# Reshaping a nanobody against an EAL domain protein

We start with a nanobody that sits against an EAL domain-containing protein from Gammaproteobacteria, holding on mainly through its CDR3 loop, with help from CDR1 and the framework. Every structure here is a computed model, and every outcome a prediction rather than a measurement.

Target sequence: MKFNFLGQDAELTWYSQDIITASVDTIYGREILCRGFITASQSLIPMAELFSYLYANPALLLEMTCQQIKDSYQESVTTKTPNIKTWINLAGQLITDNDLFEYLYTNVLCSLTVQQKQNLVLEICEDDISDEVVVARLSFLKTHGFIIAMDDFGSGHSNLLRLSHIHFDIIKLDLQLLAKVPDDLWAASFYREIVNVCSSVGSLIVAEGVETSLQSDFVRWAGVDLIQGFLYSKPKPLKQSYS

Starting nanobody: QVQLVESGGGLVQPGGSLRLSCAASGFPPGEFSKYGMGWFRQAPGQGLEAVAAISGSGGSTYYADSVKGRFTISRDNSKNTLYLQMNSLRAEDTAVYYCAAGIRLRGIRPAGVQYWGQGTLVTVSS

Here is the predicted structure of the unmutated complex.
């Protein structure tokens, strides 16, 4: 996807990172990630600069999100993987702004089949869930058959009242929660209690940032449903290799 | 490629019975028994409803209140097959029935499903 980055010709490309099942070590889904490159130099745009630019340019952010959904469905058709869930990051601006949300829903989400909706996960950062408009629109999407995931739970801005007001289908535990796990007994006990709380409301639990076999053994013992981290998958280009 | 294929749907009169089957293929040998399985249904204009679920071993079951005592879920792990016996059928049981794999029996939700079948139509009408 071509765009202008600070007066330069640039391109967005899609990467994916596998999310695996804790019970059987199979691919549950793939999180779609973006990379930005300056066309002339082929240099990678630093992620912090890319995110700052995207967030400052809502029309581009909308176009990116729509294109990620379209390209991911085309990939699933091409590779014949219709049951692998596609995880799309949904920026809070696309939910709070009336025109952006209406465009996204009307032109992309509304026309999806039941099967397509069941294989799409819309991931929202917890910090973006800040007002009644977001809550109402997430509830609207859930009642229309969309799967909603909350990202970065436990990052230090977590609000337990949100869990009582919105029933998230999936909760992703922030990678910082594993930083001292399993060696720090207090951190390990705290992690397990968070998993218990999130499970009690009926959500699937993703452990993020799993990098070691000890961390993996611990999060499985703690009762997480899904695992994401460099131990199992690093981000890779969305396009499949030739057959 | 894991695939789930439903069969046994059709037209039936109220009070009648049907048996749905779901044939699973593409699982590595011995792996089918590791998956919780279940049935969801969707009536016209409605969302997906969890109907019944069964653990990988077959030791635990779940039934929606609307079908308890009328429907029986079972599985045959040697044939990689899931069944739903539907007795005393009612007009409100009319729906497309979907086979699903990857269900956890606590908090049965569509999001927990790894593999879906294409669905089979059940019509209960006189």

Residues are numbered sequentially along each chain, not by an antibody scheme. In CDR3, the backbones of Ala111 and Val113 hydrogen-bond to target Tyr28 and Lys85, respectively. Binder Arg104 forms a salt bridge with target Asp225, and binder Gln114 hydrogen-bonds to target Thr26. In CDR1, Lys34 and Tyr35 lean on target Val24, while framework residues Leu48 and Trp116 meet target Gln118.

## Round 1: Gln114Asp

Gln114Asp, in CDR3, comes out far behind the start in the prediction. The glutamine hydrogen-bonds to target Thr26; with aspartate, the nanobody has no reliable placement at all. A shorter, negatively charged side chain may be costly to bury here. We keep the starting design.

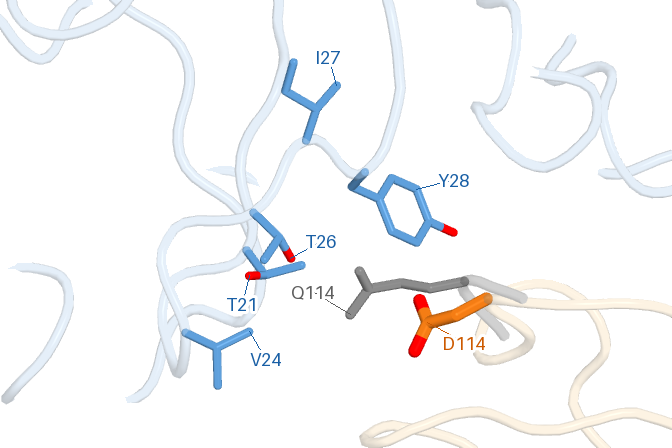
Gln114Asp, with the old side chain in gray, the new one in orange, and target residues including Thr26, Ile27 and Tyr28 in blue. These views use one predicted model apiece and draw its polar contacts as dashes; the text follows the consensus of the predictions, so the two can differ.

## Round 2: Gly112Ala

Changing CDR3 with Gly112Ala puts the design ahead in the prediction. Glycine only grazes target Leu204, whereas alanine rests against it. Elsewhere, binder Ile103 picks up target Thr21, and binder Arg104 hydrogen-bonds to the backbone of target Gly223. The added methyl probably fills a small hydrophobic gap and may steady the loop. This becomes the best design so far.

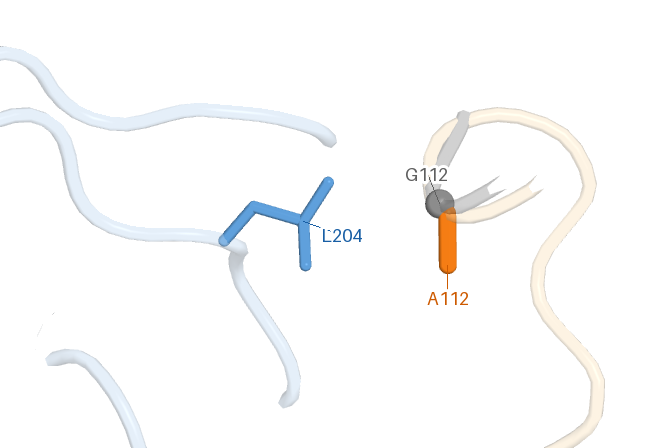
Gly112Ala beside target Leu204.

## Round 3: Ala111Leu and Gln114Thr

Together, Ala111Leu and Gln114Thr fall far behind the best design so far. Binder Ala111 lies against target Ile147 and bonds to Tyr28, while binder Gln114 bonds to target Thr26 and the backbone of Ile27. After the changes, the model finds no convincing way to seat the nanobody. Leucine may be too bulky, but we cannot separate its effect from threonine's. Neither is kept.

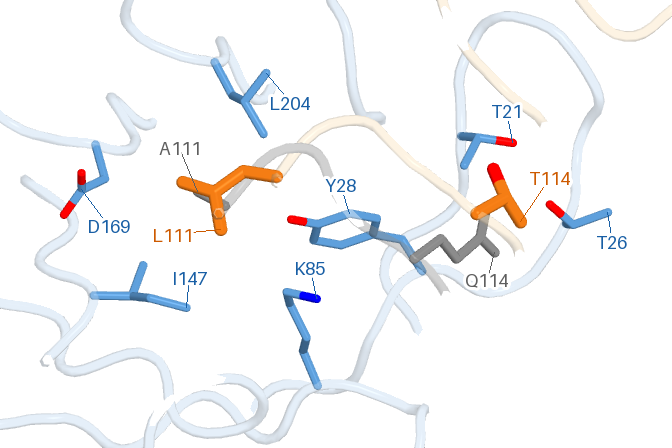
Ala111Leu and Gln114Thr among target residues including Thr26, Tyr28 and Ile147.

## Round 4: Ile103Val

With Ile103Val, also in CDR3, the prediction is about level. Isoleucine touches target Thr21 and Leu226, and the shorter valine reaches only Thr21. That suggests the Leu226 contact contributes little at this stage. Ile103 stays.

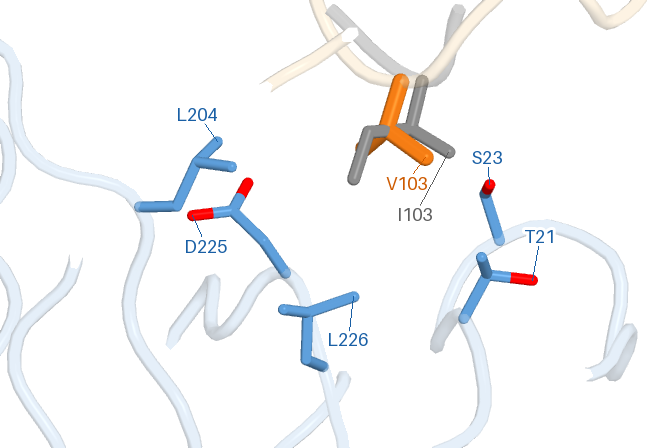
Ile103Val near target Thr21, Leu204 and Leu226.

## Round 5: Arg109Lys

The CDR3 change Arg109Lys ends in a near tie. Lysine preserves the hydrogen bond to the backbone of target Gly202 and adds one to target His167, while binder Arg104 loses its bond to target Gly223. Either long, basic side chain seems to serve, and we stay with arginine.

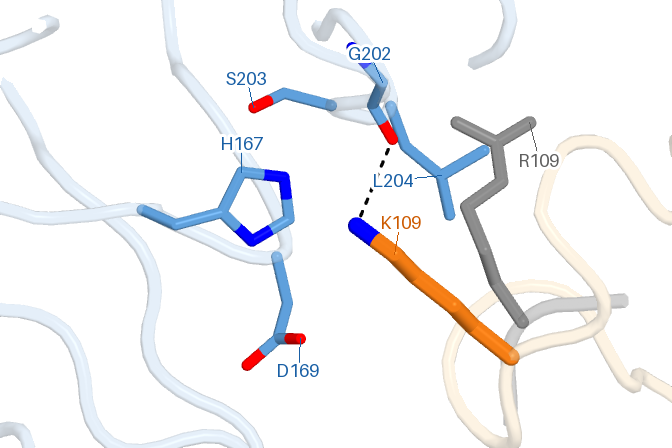
Arg109Lys with target His167, Asp169 and Gly202.

## Round 6: Gly36Val

Gly36Val, in CDR1, comes out ahead in the prediction. Neither residue makes lasting contact with the target, so direct contacts do not explain this. In CDR3, Ile103 now meets target Tyr28, and Arg104 lies against target Leu204, trading its bond to the target backbone at Gly223 for one at Ser203. Perhaps valine supports the loops from within. We carry it forward.

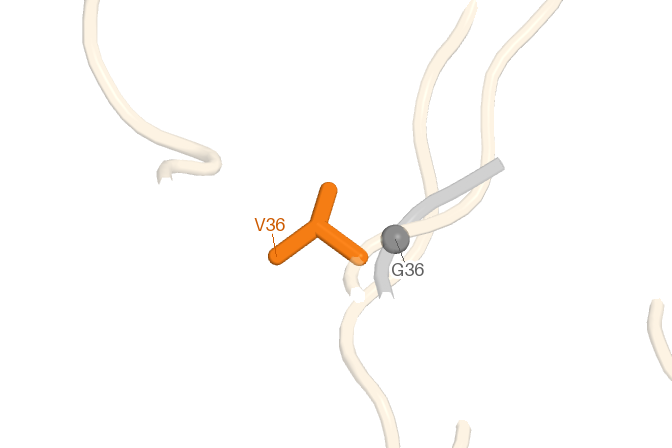
Gly36Val, with no target residue near enough to be drawn.

## Round 7: Lys34Val

The prediction places Lys34Val behind the best design so far. Both side chains at this CDR1 position rest on target Val24, so the contacts offer no clear reason. Valine branches close to the backbone, which might suit the loop less well than flexible lysine. Lys34 remains.

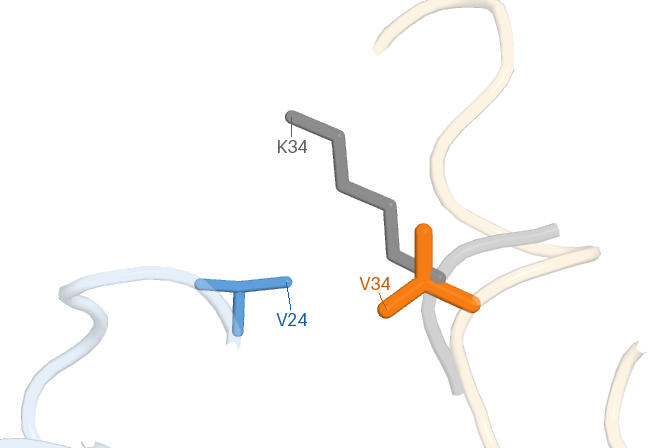
Lys34Val next to target Val24.

## Round 8: Gly107Ile and Arg109Asn

Pairing Gly107Ile with Arg109Asn in CDR3 leaves the design behind. Where glycine only brushes target Gly202, isoleucine covers target Ser199, Gly202 and Ser203. Asparagine keeps the bond to Gly202 and removes a positive charge from beside target Lys142, but gives up arginine's hydrogen bond and packing with target His167. Binder Ala111 also gains target Ile170, while binder Ile103 loses target Tyr28.

Notice that the new packing does not save the pair. The cost could lie in losing His167 or in losing glycine's flexibility. We drop both changes.

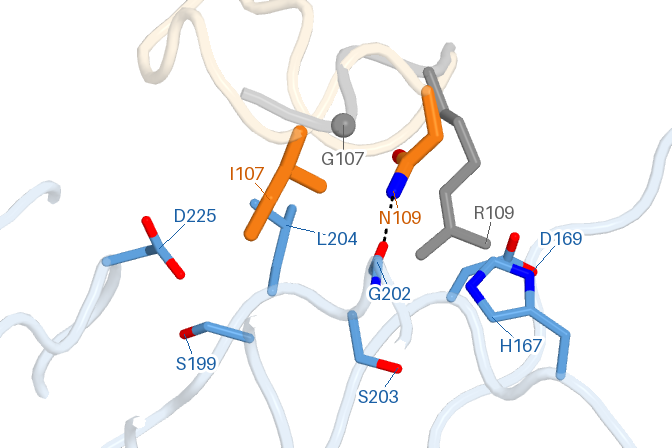
Gly107Ile and Arg109Asn facing target His167, Ser199, Gly202 and Ser203.

## Round 9: Arg104Lys and Gln114Val

Arg104Lys and Gln114Val together move ahead in the prediction. Lysine retains the salt bridge to target Asp225, the contact with Leu204 and the bond to the backbone of Ser203, though it lets go of Ser199. Valine exchanges glutamine's hydrogen bonds to target Thr26 and Ile27 for packing against target Tyr28, which binder Ile103 no longer touches.

A nonpolar side chain against an aromatic ring may more than repay the lost bonds, but the credit belongs to the pair. Both enter the best design so far.

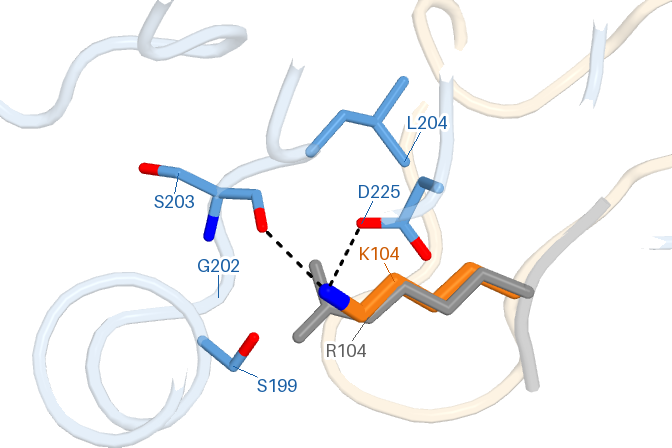
Arg104Lys alongside target Ser203, Leu204 and Asp225.

## Round 10: Lys34Ile and Lys104Gln

The variant with Lys34Ile and Lys104Gln comes out behind. Isoleucine still meets target Val24. Glutamine stays against target Leu204, but loses the salt bridge to Asp225 and the bond to Ser203. Binder Arg106 and Ala112 gain contacts, while binder Arg109 and Val114 part from target His167 and Tyr28, respectively.

The missing salt bridge is a tempting explanation, yet valine at binder position 34 is a setback on its own, so the similar isoleucine may contribute. Both lysines stay.

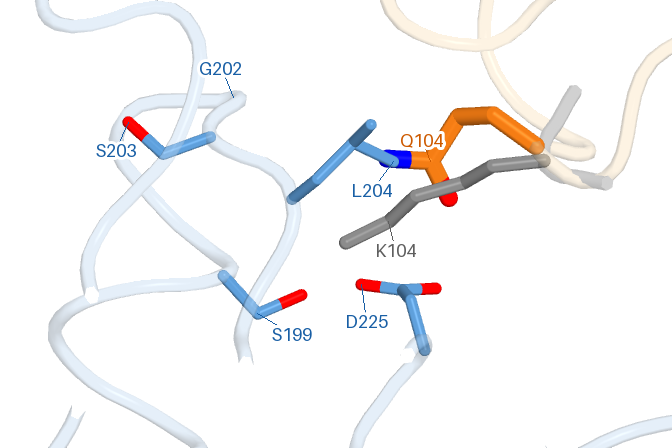
Lys104Gln near target Ser203, Leu204 and Asp225.

## Round 11: Arg106Tyr

Arg106Tyr, in CDR3, leaves the prediction essentially unchanged. Arginine rests on target Ser200, whereas tyrosine finds no consistent partner; meanwhile, binder Ala112 settles against target Leu204. The Ser200 contact appears dispensable. We retain Arg106.

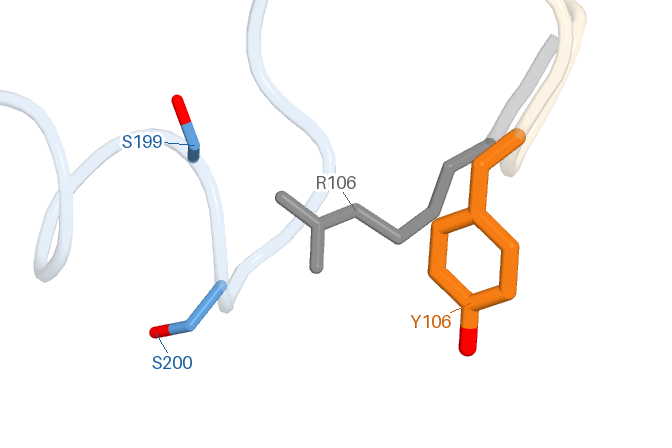
Arg106Tyr with target Ser199 and Ser200.

## Round 12: Pro110Glu and Val114Thr

Pro110Glu combined with Val114Thr lands far behind in the prediction. Proline's packing against target Gln118 disappears, as does valine's against target Tyr28. Glutamate merely skims target Lys85, and threonine hardly reaches target Asn83. Making these CDR3 positions polar probably sacrifices useful packing, and removing proline may loosen the loop. We cannot apportion the loss, and neither change is kept.

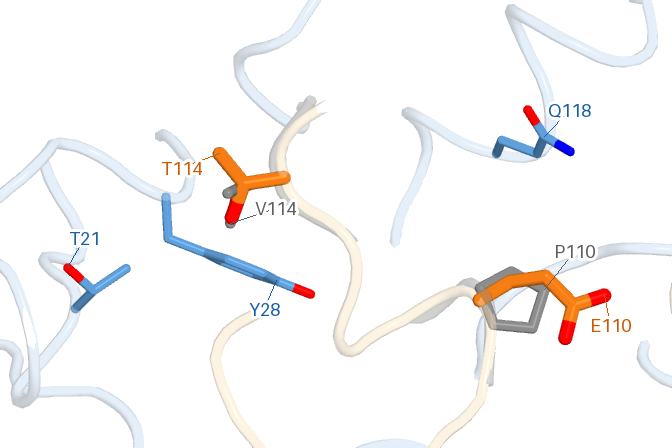
Pro110Glu and Val114Thr with target Thr21, Tyr28 and Gln118.

## Round 13: Tyr115Phe

At the end of CDR3, Tyr115Phe finishes about even with the best design so far. Either ring lies against target Asn83, suggesting that the hydroxyl adds little. Tyrosine stays.

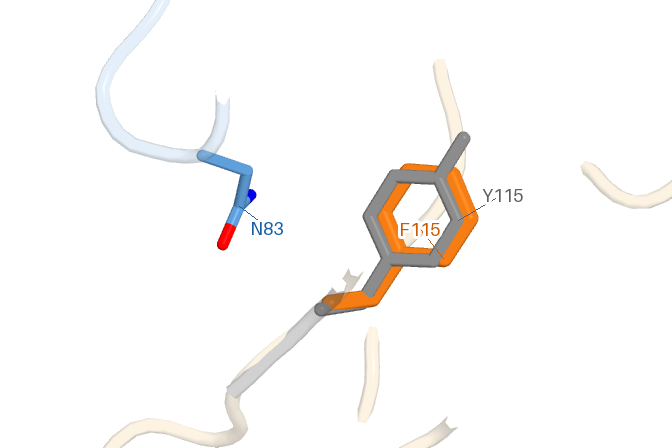
Tyr115Phe beside target Asn83.

## Round 14: Ala112Ile

Ala112Ile sends the design far behind in the prediction. In the best design so far, alanine only lightly touches target Leu204, yet with isoleucine no dependable arrangement of the complex emerges. Comparing glycine, alanine and isoleucine, we can infer room for a methyl group but not a large branched side chain. We keep alanine.

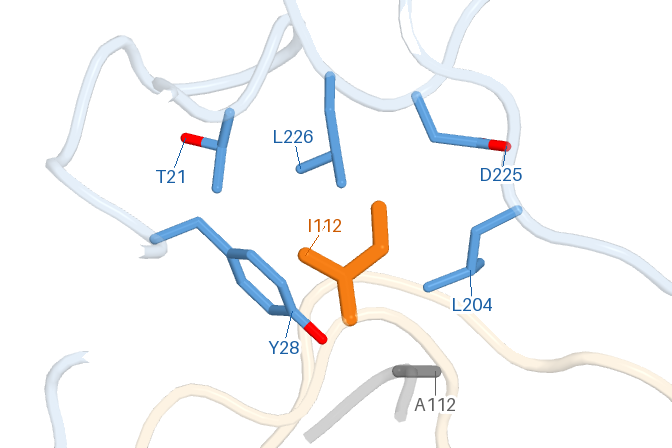
Ala112Ile among target Tyr28, Leu204 and Leu226.

## Round 15: Val113Ile

Val113Ile, one position along CDR3, comes out far behind. The backbone hydrogen bond to target Lys85 survives, but the nanobody moves on the target. Binder Lys104 loses its bond to target Ser203, and binder Arg109 loses its bond to target His167 while leaving the like charge of Lys142. New packing by binder Arg106 and Ala112 evidently does not compensate. One extra carbon may be enough to displace the loop, and Val113 stays.

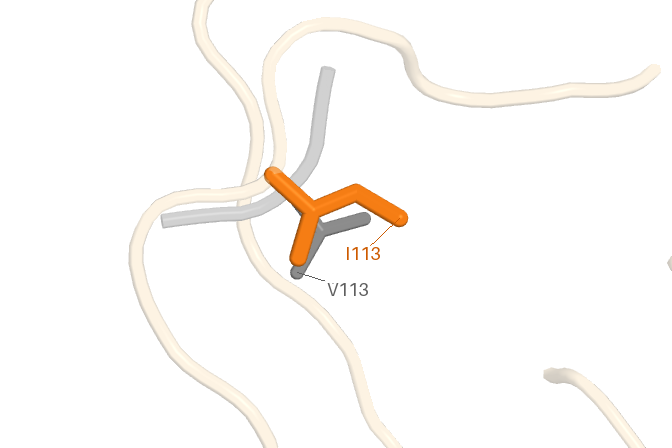
Val113Ile, with no target residue within drawing distance.

## The resulting design

The best design overall comes from round 9 and carries Gly36Val, Arg104Lys, Gly112Ala and Gln114Val. It comes out far ahead of the start in the prediction, though confidence in its modelled interface is only moderate.

Final nanobody: QVQLVESGGGLVQPGGSLRLSCAASGFPPGEFSKYVMGWFRQAPGQGLEAVAAISGSGGSTYYADSVKGRFTISRDNSKNTLYLQMNSLRAEDTAVYYCAAGIKLRGIRPAAVVYWGQGTLVTVSS

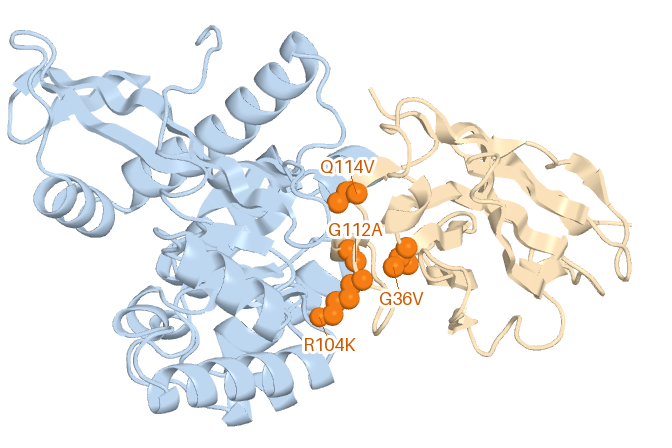
The whole final complex, with the target in pale blue, the binder in pale orange, and side chains that differ from the start as orange spheres.

## What this target wants

The predictions favor a closely fitted CDR3, with the backbone at binder positions 111 and 113 bonded to target Tyr28 and Lys85. Along that stretch they favor compact, nonpolar side chains: alanine at 112, valine at 113 and, on the evidence of paired changes, proline at 110, alanine at 111 and valine at 114.

Around that core, the favored designs have a positive side chain at binder 104 facing target Asp225, and arginine or lysine at binder 109 reaching target His167 and Gly202. In CDR1, they have lysine at 34 and valine at 36. Binder positions 103, 106 and 115 tolerate the substitutions tried.

The predictions argue against extra bulk at binder 112 or 113, aspartate at 114 and valine at 34. Less certainly, they discourage enlarging 107 or 111, neutralizing 104 or 109, and making 110 and 114 polar together.